Q: What chemical problem does the site on this gammaproteobacterial Sel1 repeat family protein pose for a minibinder?

A: Its largely helical surface mixes greasy side chains with charges of both signs, so a binder has to cover the former while suiting the latter. The structures and binding effects here are all computed from modelled interfaces rather than measured.

Q: These are the starting sequences.

Target: MKTLILVLTVFLTTPAGAQFHDSKFESIAQLYGDEERGLRYYERGEYDRAFEYLSETATRGLKKSQYLLAFMFLKGQHVDKSILLGMSWLGVAAESGNEEWVNLYNRLYASSNPAQQQMIDRKVEQYKRQYGMQVMNVHCTEQPVTGSRRPEHRCLKTDGPAHEIFPVELTLE

Binder: RRRSREEEEFENNPDFILAILEVLIEGGPYPASDDEIEETAKRAEKAIENDDDLDDDEKRDKLRILERLLEERRRRRRRRR

Here is the predicted structure of the unmutated complex.
């Protein structure tokens, strides 16, 4: 079979290595820089450009990106409006423990009936497995801020094991 | 590819849409535009009016909530200027 030989030839050296080396982002610093660019496009209302950056950074675990992506789905900015996808991204962003985001998630969740809450719970659990803090090596701490009664909540992604990157769902399956 | 019946009912849940509207009016670091608030308000009104599980009294109560939220938006805009 000619096809068998061609397949083996194509993957002689490092299929797993090629997967990791094909990543758009080479460093944690580049990833945070792209998040900031996505935030700035979002602030200017350039939602197609914002989505380009935020989809890459949210799928790699950056919490602010996940929070904004949630609103893009809730409002239908560049993407088709979806409560379920919006709540899924908000739920994984709230994993960080950001007080405002947790309160927002709980408030919107409480406006759902039990069947809808089950739908949210399943999707958020899926999203935590794909984009959550554990798999993406993201850690959050409370840090004191001079002149403030509230500590600053900070999350930081660090290098970790290689893992699969799942693209953003644009529609429900 | 199309949403299931349950997903479509979720997308049209009046209580959820009113909650979204309230969040948008409250603002935050990335506030909603006037157009986004107006669109969400129309979405809430339509969901309330079209909900077959709500009786007339329930629809009236939810429309009153919607009007209160829109009054709060007008109040917040005055305070910002």
């Amino acid at each position: 079979m000619k096809t068998l030989i061609l397949v083996l030839t194509v993957f002689l050296t490092t299929p797993a290595g090629a997967q990791f080396h094909d990543s758009k982002f080479e460093s944690i610093a580049q990833l945070y820089g792209d998040e900031e660019r996505g935030l700035r496009y979002y602030e200017r209302g350039e939602y197609d450009r914002a989505f380009e950056y935020l989809s890459e950074t949210a799928t790699r675990g950056l919490k602010k990106s996940q929070y904004l992506l949630a609103f893009m789905f809730l409002k239908g900015q560049h993407v088709d409006k979806s409560i379920l996808l919006g709540m899924s991204w908000l739920g994984v962003a709230a994993e960080s423990g950001n007080e405002e985001w947790v309160n927002l998630y709980n408030r919107l969740y409480a406006s759902s009936n039990p069947a809808q809450q089950q739908m949210i719970d399943r999707k958020v659990e899926q999203y935590k497995r794909q984009y959550g803090m554990q798999v993406m090596n993201v850690h959050c701490t409370e840090q004191p801020v001079t002149g403030s009664r509230r500590p600053e909540h900070r999350c930081l992604k660090t290098d970790g094991p290689a893992h699969e990157i799942f693209p953003v769902e644009l529609t429900l399956e | 590819r199309r949403r299931s019946r349950e997903e479509e009912e979720f997308e049209n849940n009046p209580d959820f849409i009113l909650a979204i509207l309230e969040v948008l009016i409250e603002g935050g670091p990335y506030p909603a535009s006037d157009d986004e608030i107006e669109e969400t308000a129309k979405r809430a009104e339509k969901a309330i009016e079209n909900d077959d599980d709500l009786d007339d009294d329930e629809k009236r109560d939810k429309l009153r909530i919607l009007e209160r939220l829109l009054e709060e938006r007008r109040r917040r805009r005055r305070r910002r200027r």

Each candidate makes one binder substitution in the best design so far and is compared with it. Indicate whether glutamate 6 to proline raises, lowers, or preserves predicted binding.

A: It lowers it sharply. Pro6 rests against the target's Met119, which Glu6 only grazes. But the binder's Glu11 loses its hydrogen bond to the backbone of target Ile83, and binder Glu7 takes it over. Proline lacks the amide hydrogen a helix needs, so it may disturb how the first helix sits. Glu6 stays.

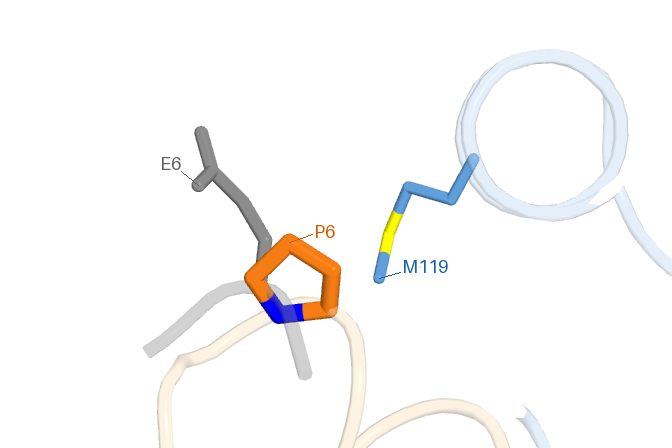
Glutamate 6 to proline beside Met119, with the old side chain gray, the new one orange and target residues blue. In every panel, a dashed line is a polar contact in that particular model; the text goes by what most predictions agree on, which may be fewer bonds.

Q: Determine whether predicted binding rises after alanine 19 to methionine.

A: Yes, it rises. Ala19, in the second helix, hardly reaches the target's Leu108 and Ser111, whereas Met19 packs against Arg107 and Leu108. Its long, flexible side chain probably fills space between the leucine and the arginine's hydrocarbon stem. Met19 is carried forward.

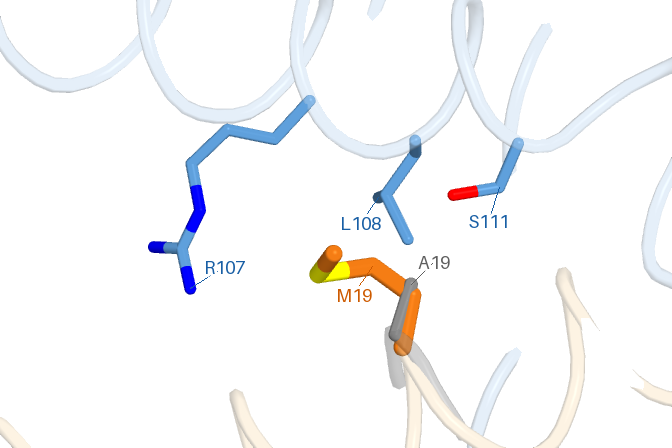
Alanine 19 to methionine, with target Arg107, Leu108 and Ser111.

Q: What is your verdict on glutamate 11 to alanine: a help, a hindrance, or neither?

A: A major hindrance, as modelled. From the first helix, Glu11 lies against the target's Ser82 and Ile83 and hydrogen-bonds to the Ile83 backbone. Alanine only brushes Ile83, and its methyl group cannot make that bond. The binder's Phe10, Val23 and Tyr30 also lose some packing, which suggests that Glu11 helps seat the wider interface.

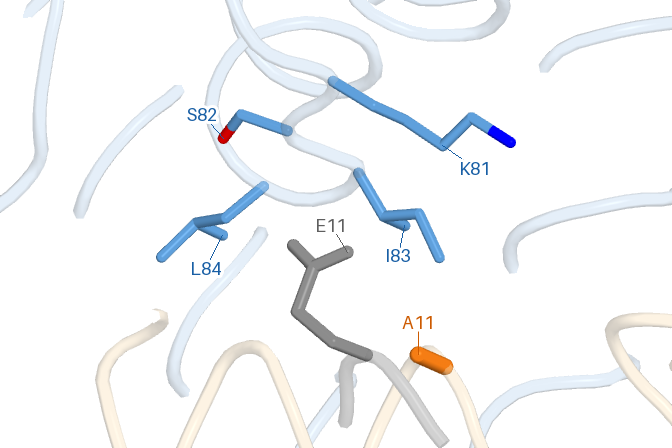
Glutamate 11 to alanine, with target Lys81, Ser82, Ile83 and Leu84.

Q: Indicate whether arginine 1 to tyrosine raises, lowers, or preserves binding.

A: It lowers it in the prediction. Arg1, at the binder's tip, lies against the target's Glu173, while tyrosine finds no lasting partner. Binder Glu7 again replaces Glu11 at the target's Ser82 and Ile83, so the cost could come from the tip or from this rearrangement.

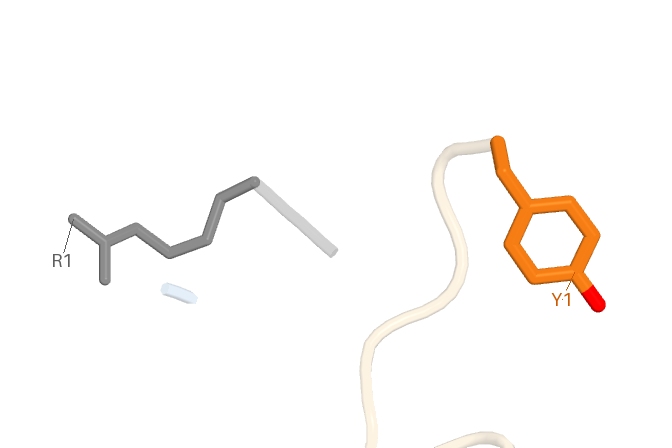
Arginine 1 to tyrosine, with the old binder laid onto the new pose and no target residue near enough to draw.

Q: Determine whether binding rises after methionine 19 to isoleucine.

A: No, it is predicted to fall. Both residues pack against the target's Arg107 and Leu108, but isoleucine is shorter and branches near the backbone, which may shift the fit. Although the binder's Glu11 gains a salt bridge to Lys81, its Glu26 loses one to Arg107 and its Asn13 loses a hydrogen bond to Gln116. Met19 stays.

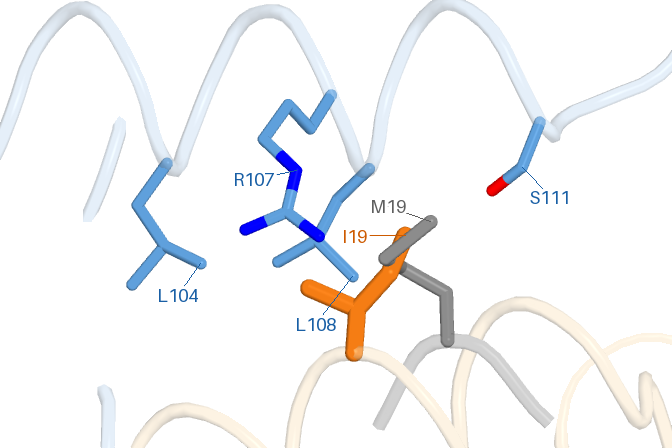
Methionine 19 to isoleucine, with target Leu104, Arg107, Leu108 and Ser111.

Q: Is glutamate 6 to phenylalanine a help, a hindrance, or neither?

A: A large predicted hindrance. The ring reaches the target's Leu84, Gln116 and Met119, far more than glutamate does. Yet the binder's Glu11 lets go of Ser82 and Ile83, with Glu7 stepping in. As with proline, extra contact here seems to come at the price of unsettling the first helix.

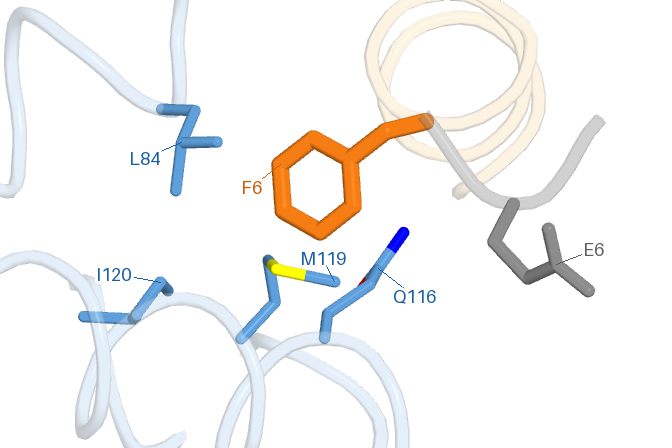
Glutamate 6 to phenylalanine, with target Leu84, Gln116, Met119 and Ile120.

Q: Does arginine 1 to serine raise, lower, or preserve binding?

A: It preserves predicted binding. Serine keeps only a glancing touch on the target's Glu173, so arginine's packing there appears dispensable. The tyrosine penalty therefore more likely reflects the accompanying rearrangement than the missing arginine. With no gain, Arg1 stays.

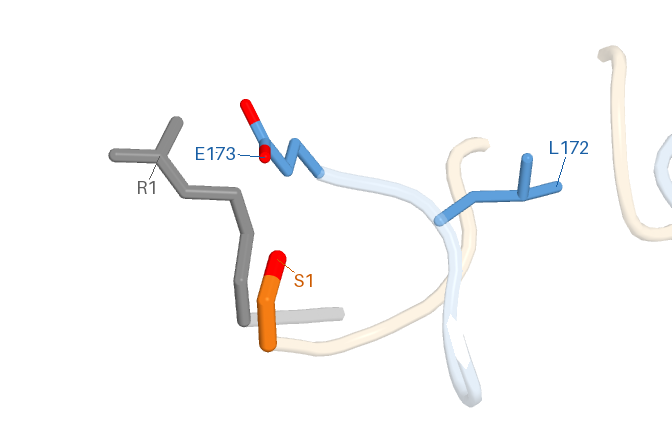
Arginine 1 to serine, with target Leu172 and Glu173.

Q: Determine whether binding rises after glycine 28 to histidine.

A: Yes, the prediction is a rise. Gly28, in the loop after the second helix, has no stable contact with the target. Histidine offers both a flat ring and a polar group, packing against target Leu104 and Glu100 and hydrogen-bonding to the latter. The binder's Pro29 also settles onto Tyr42 and Tyr67, and its Leu24 onto Phe71, so the benefit may be spread around the loop. His28 joins Met19 in the best design so far.

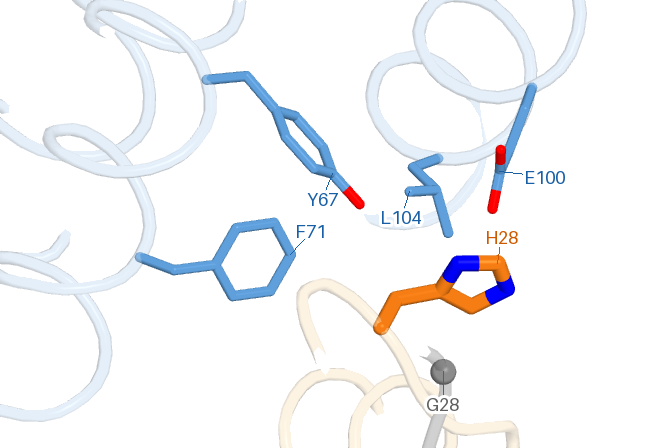
Glycine 28 to histidine, with target Tyr67, Phe71, Glu100 and Leu104.

Q: Could you give me your verdict on arginine 43 to alanine: help, hindrance, or neither?

A: Neither, really, as computed. The binder's Arg43, in the third helix, hydrogen-bonds to the backbone of target Leu74 and lies against Lys81. Alanine gives up both, but binder Glu11 gains a salt bridge to Lys81. Removing a positive charge beside that lysine may offset the loss. The substitution is not kept.

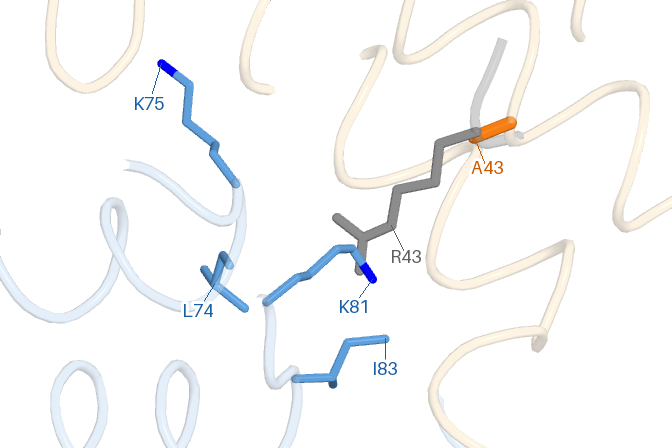
Arginine 43 to alanine, with target Leu74, Lys75, Lys81 and Ile83.

Q: Indicate whether glutamate 26 to tryptophan raises, lowers, or preserves binding.

A: It lowers modelled binding. Glu26, at the end of the second helix, forms a salt bridge with the target's Arg107. Tryptophan removes the charge and finds nothing steady to rest on, and binder Leu24 slips off target Phe71. Bulk seems a poor trade for the charge pair.

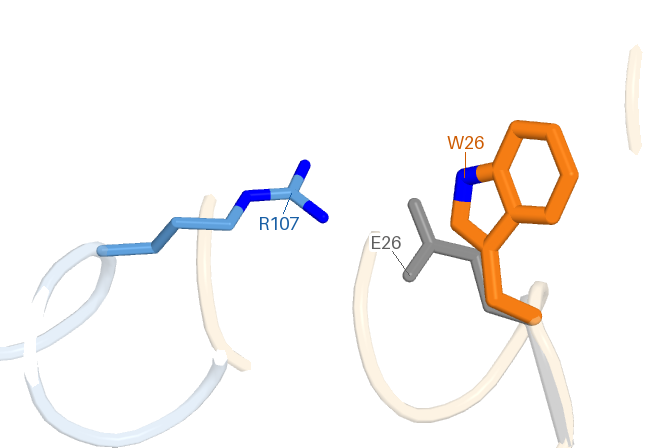
Glutamate 26 to tryptophan, with target Arg107.

Q: Does binding rise after phenylalanine 16 to methionine?

A: No, it stays flat in the prediction. Phe16, early in the second helix, sits among the target's Ile83, Met87, Leu108 and Ser111. Methionine keeps those contacts and reaches Ser112, which binder Phe10 gives up. This pocket apparently needs hydrophobic volume more than an aromatic ring. Phe16 remains.

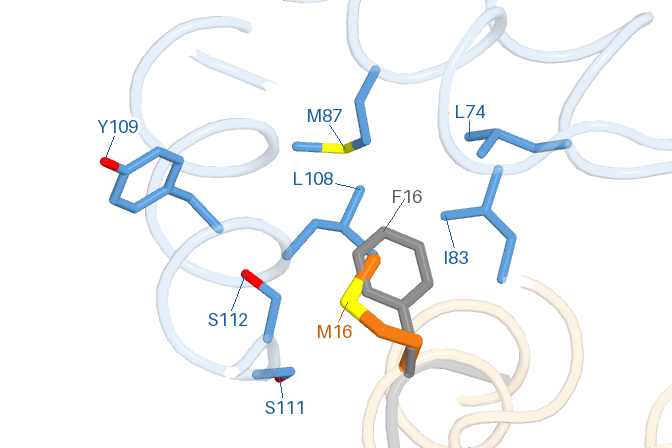
Phenylalanine 16 to methionine, with target Leu74, Ile83, Met87, Leu108, Tyr109, Ser111 and Ser112.

Q: And your verdict on histidine 28 to asparagine: help, hindrance, or neither?

A: Neither, by the prediction. Asparagine still packs against the target's Leu104 but loses the contacts with Glu100, while binder Tyr30 gains a hydrogen bond to target Glu43. Either histidine's hydrogen bond matters little or the new one compensates. His28 is retained.

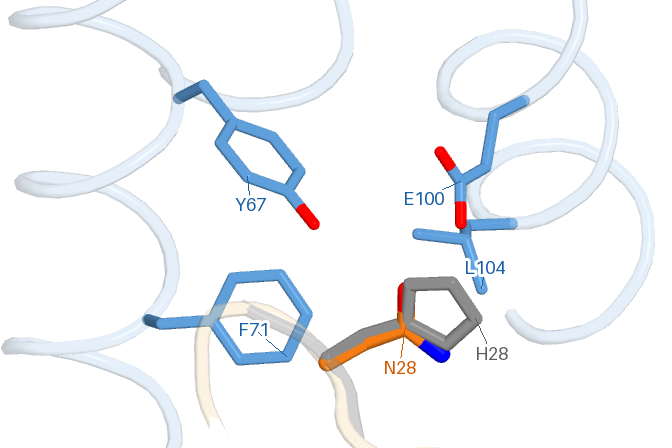
Histidine 28 to asparagine, with target Tyr67, Phe71, Glu100 and Leu104.

Q: Indicate whether phenylalanine 10 to tryptophan raises, lowers, or preserves binding.

A: It is expected to preserve it. Both rings, projecting from the first helix, cover the target's Ile83, Leu84, Ser112, Gln116 and Ile120. Tryptophan adds a hydrogen bond to Ser112, but binder Asn13 loses its bonds to Gln116 and the Ser111 backbone, so the changes may cancel. Binder Glu7 also takes the Ile83 backbone bond from Glu11, so that swap is not always accompanied by a penalty. Phe10 stays.

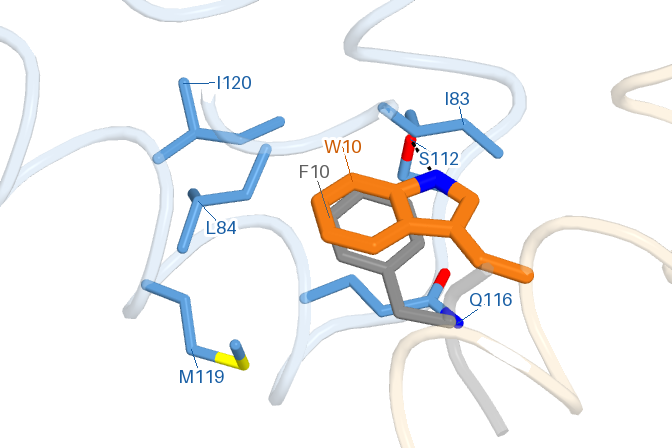
Phenylalanine 10 to tryptophan, with target Ile83, Leu84, Ser112, Gln116, Met119 and Ile120.

Q: Determine whether binding rises after arginine 43 to serine.

A: No, predicted binding holds level. Like alanine, serine abandons the target's Leu74 and Lys81, while binder Glu11 pairs with Lys81 and binder Ile20 packs against Leu108. Arg43 stays, though its contacts look replaceable.

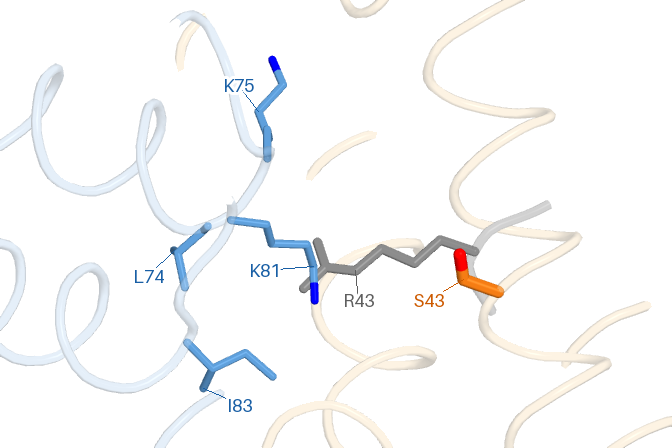
Arginine 43 to serine, with target Leu74, Lys75, Lys81 and Ile83.

Q: Would you call methionine 19 to tyrosine a help, a hindrance, or neither?

A: A severe hindrance in the model. Tyrosine keeps methionine's contacts with the target's Arg107 and Leu108 and adds Leu104, while binder Phe10 loses touch with Ser112. These contacts do not explain so large a drop. A rigid ring with a polar tip may fit poorly where a flexible chain can adapt.

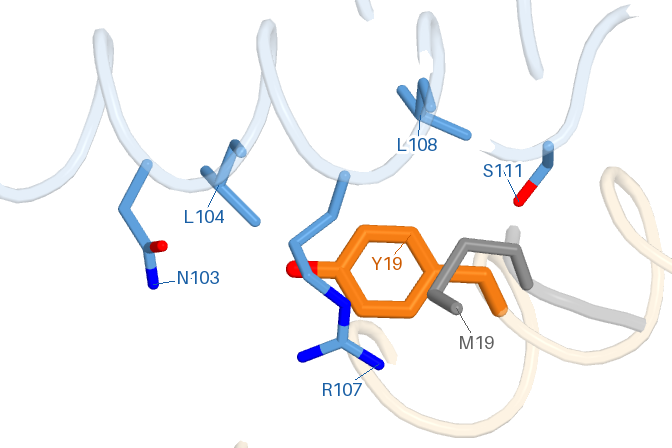
Methionine 19 to tyrosine, with target Asn103, Leu104, Arg107, Leu108 and Ser111.

Q: Indicate whether histidine 28 to aspartate raises, lowers, or preserves binding.

A: It lowers predicted binding greatly. Aspartate puts a negative charge beside the target's Glu100 and loses histidine's hydrogen bond and packing. The binder's Pro29 comes away from Tyr42 and Leu68, and its Leu24 from Phe71. Since the similarly sized but neutral asparagine is tolerated, repulsion is the likely cause.

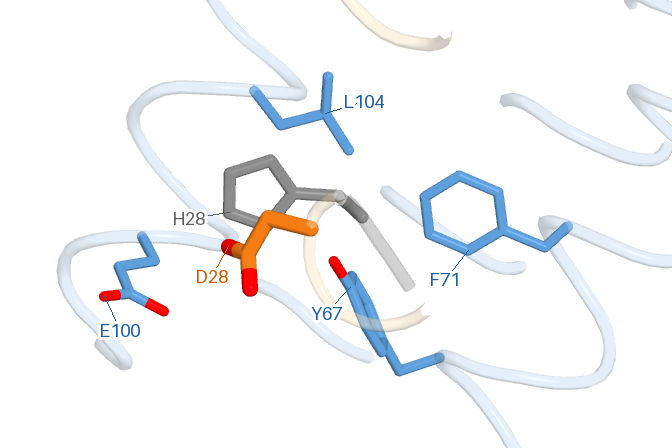
Histidine 28 to aspartate, with target Tyr67, Phe71, Glu100 and Leu104.

Q: Which design is best overall?

A: The one combining alanine 19 to methionine with glycine 28 to histidine. It is predicted to bind far better than the start, and its interface is modelled with confidence.

Final binder: RRRSREEEEFENNPDFILMILEVLIEGHPYPASDDEIEETAKRAEKAIENDDDLDDDEKRDKLRILERLLEERRRRRRRRR

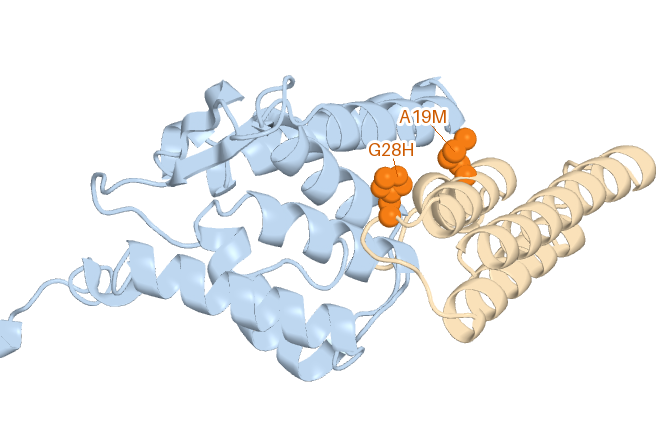
The final complex, with the target pale blue, the binder pale orange and the substituted side chains Met19 and His28 as orange spheres.

Q: What does this target want from a binder?

A: The predictions favor a hydrophobic center with matched polar edges. Binder positions 10 and 16 suit large, mostly nonpolar side chains around the target's Ile83, with tryptophan tolerated at 10 and methionine at 16. Position 19 prefers flexible methionine against target Arg107 and Leu108. Position 28 suits histidine or asparagine against target Leu104. The binder's Val23, Leu24, Pro29 and Tyr30 extend the packing over the target's aromatic patch, though their individual worth is untested.

At the edges, the predictions favor binder Glu11 at the target's Ile83 backbone and binder Glu26 opposite Arg107, while binder positions 1 and 43 can take small side chains. They disfavor an acid facing target Glu100, branched or aromatic residues at 19, proline or phenylalanine at 6, and tyrosine at 1. Added bulk appears to pay only where it fits without disturbing the contacts already in place.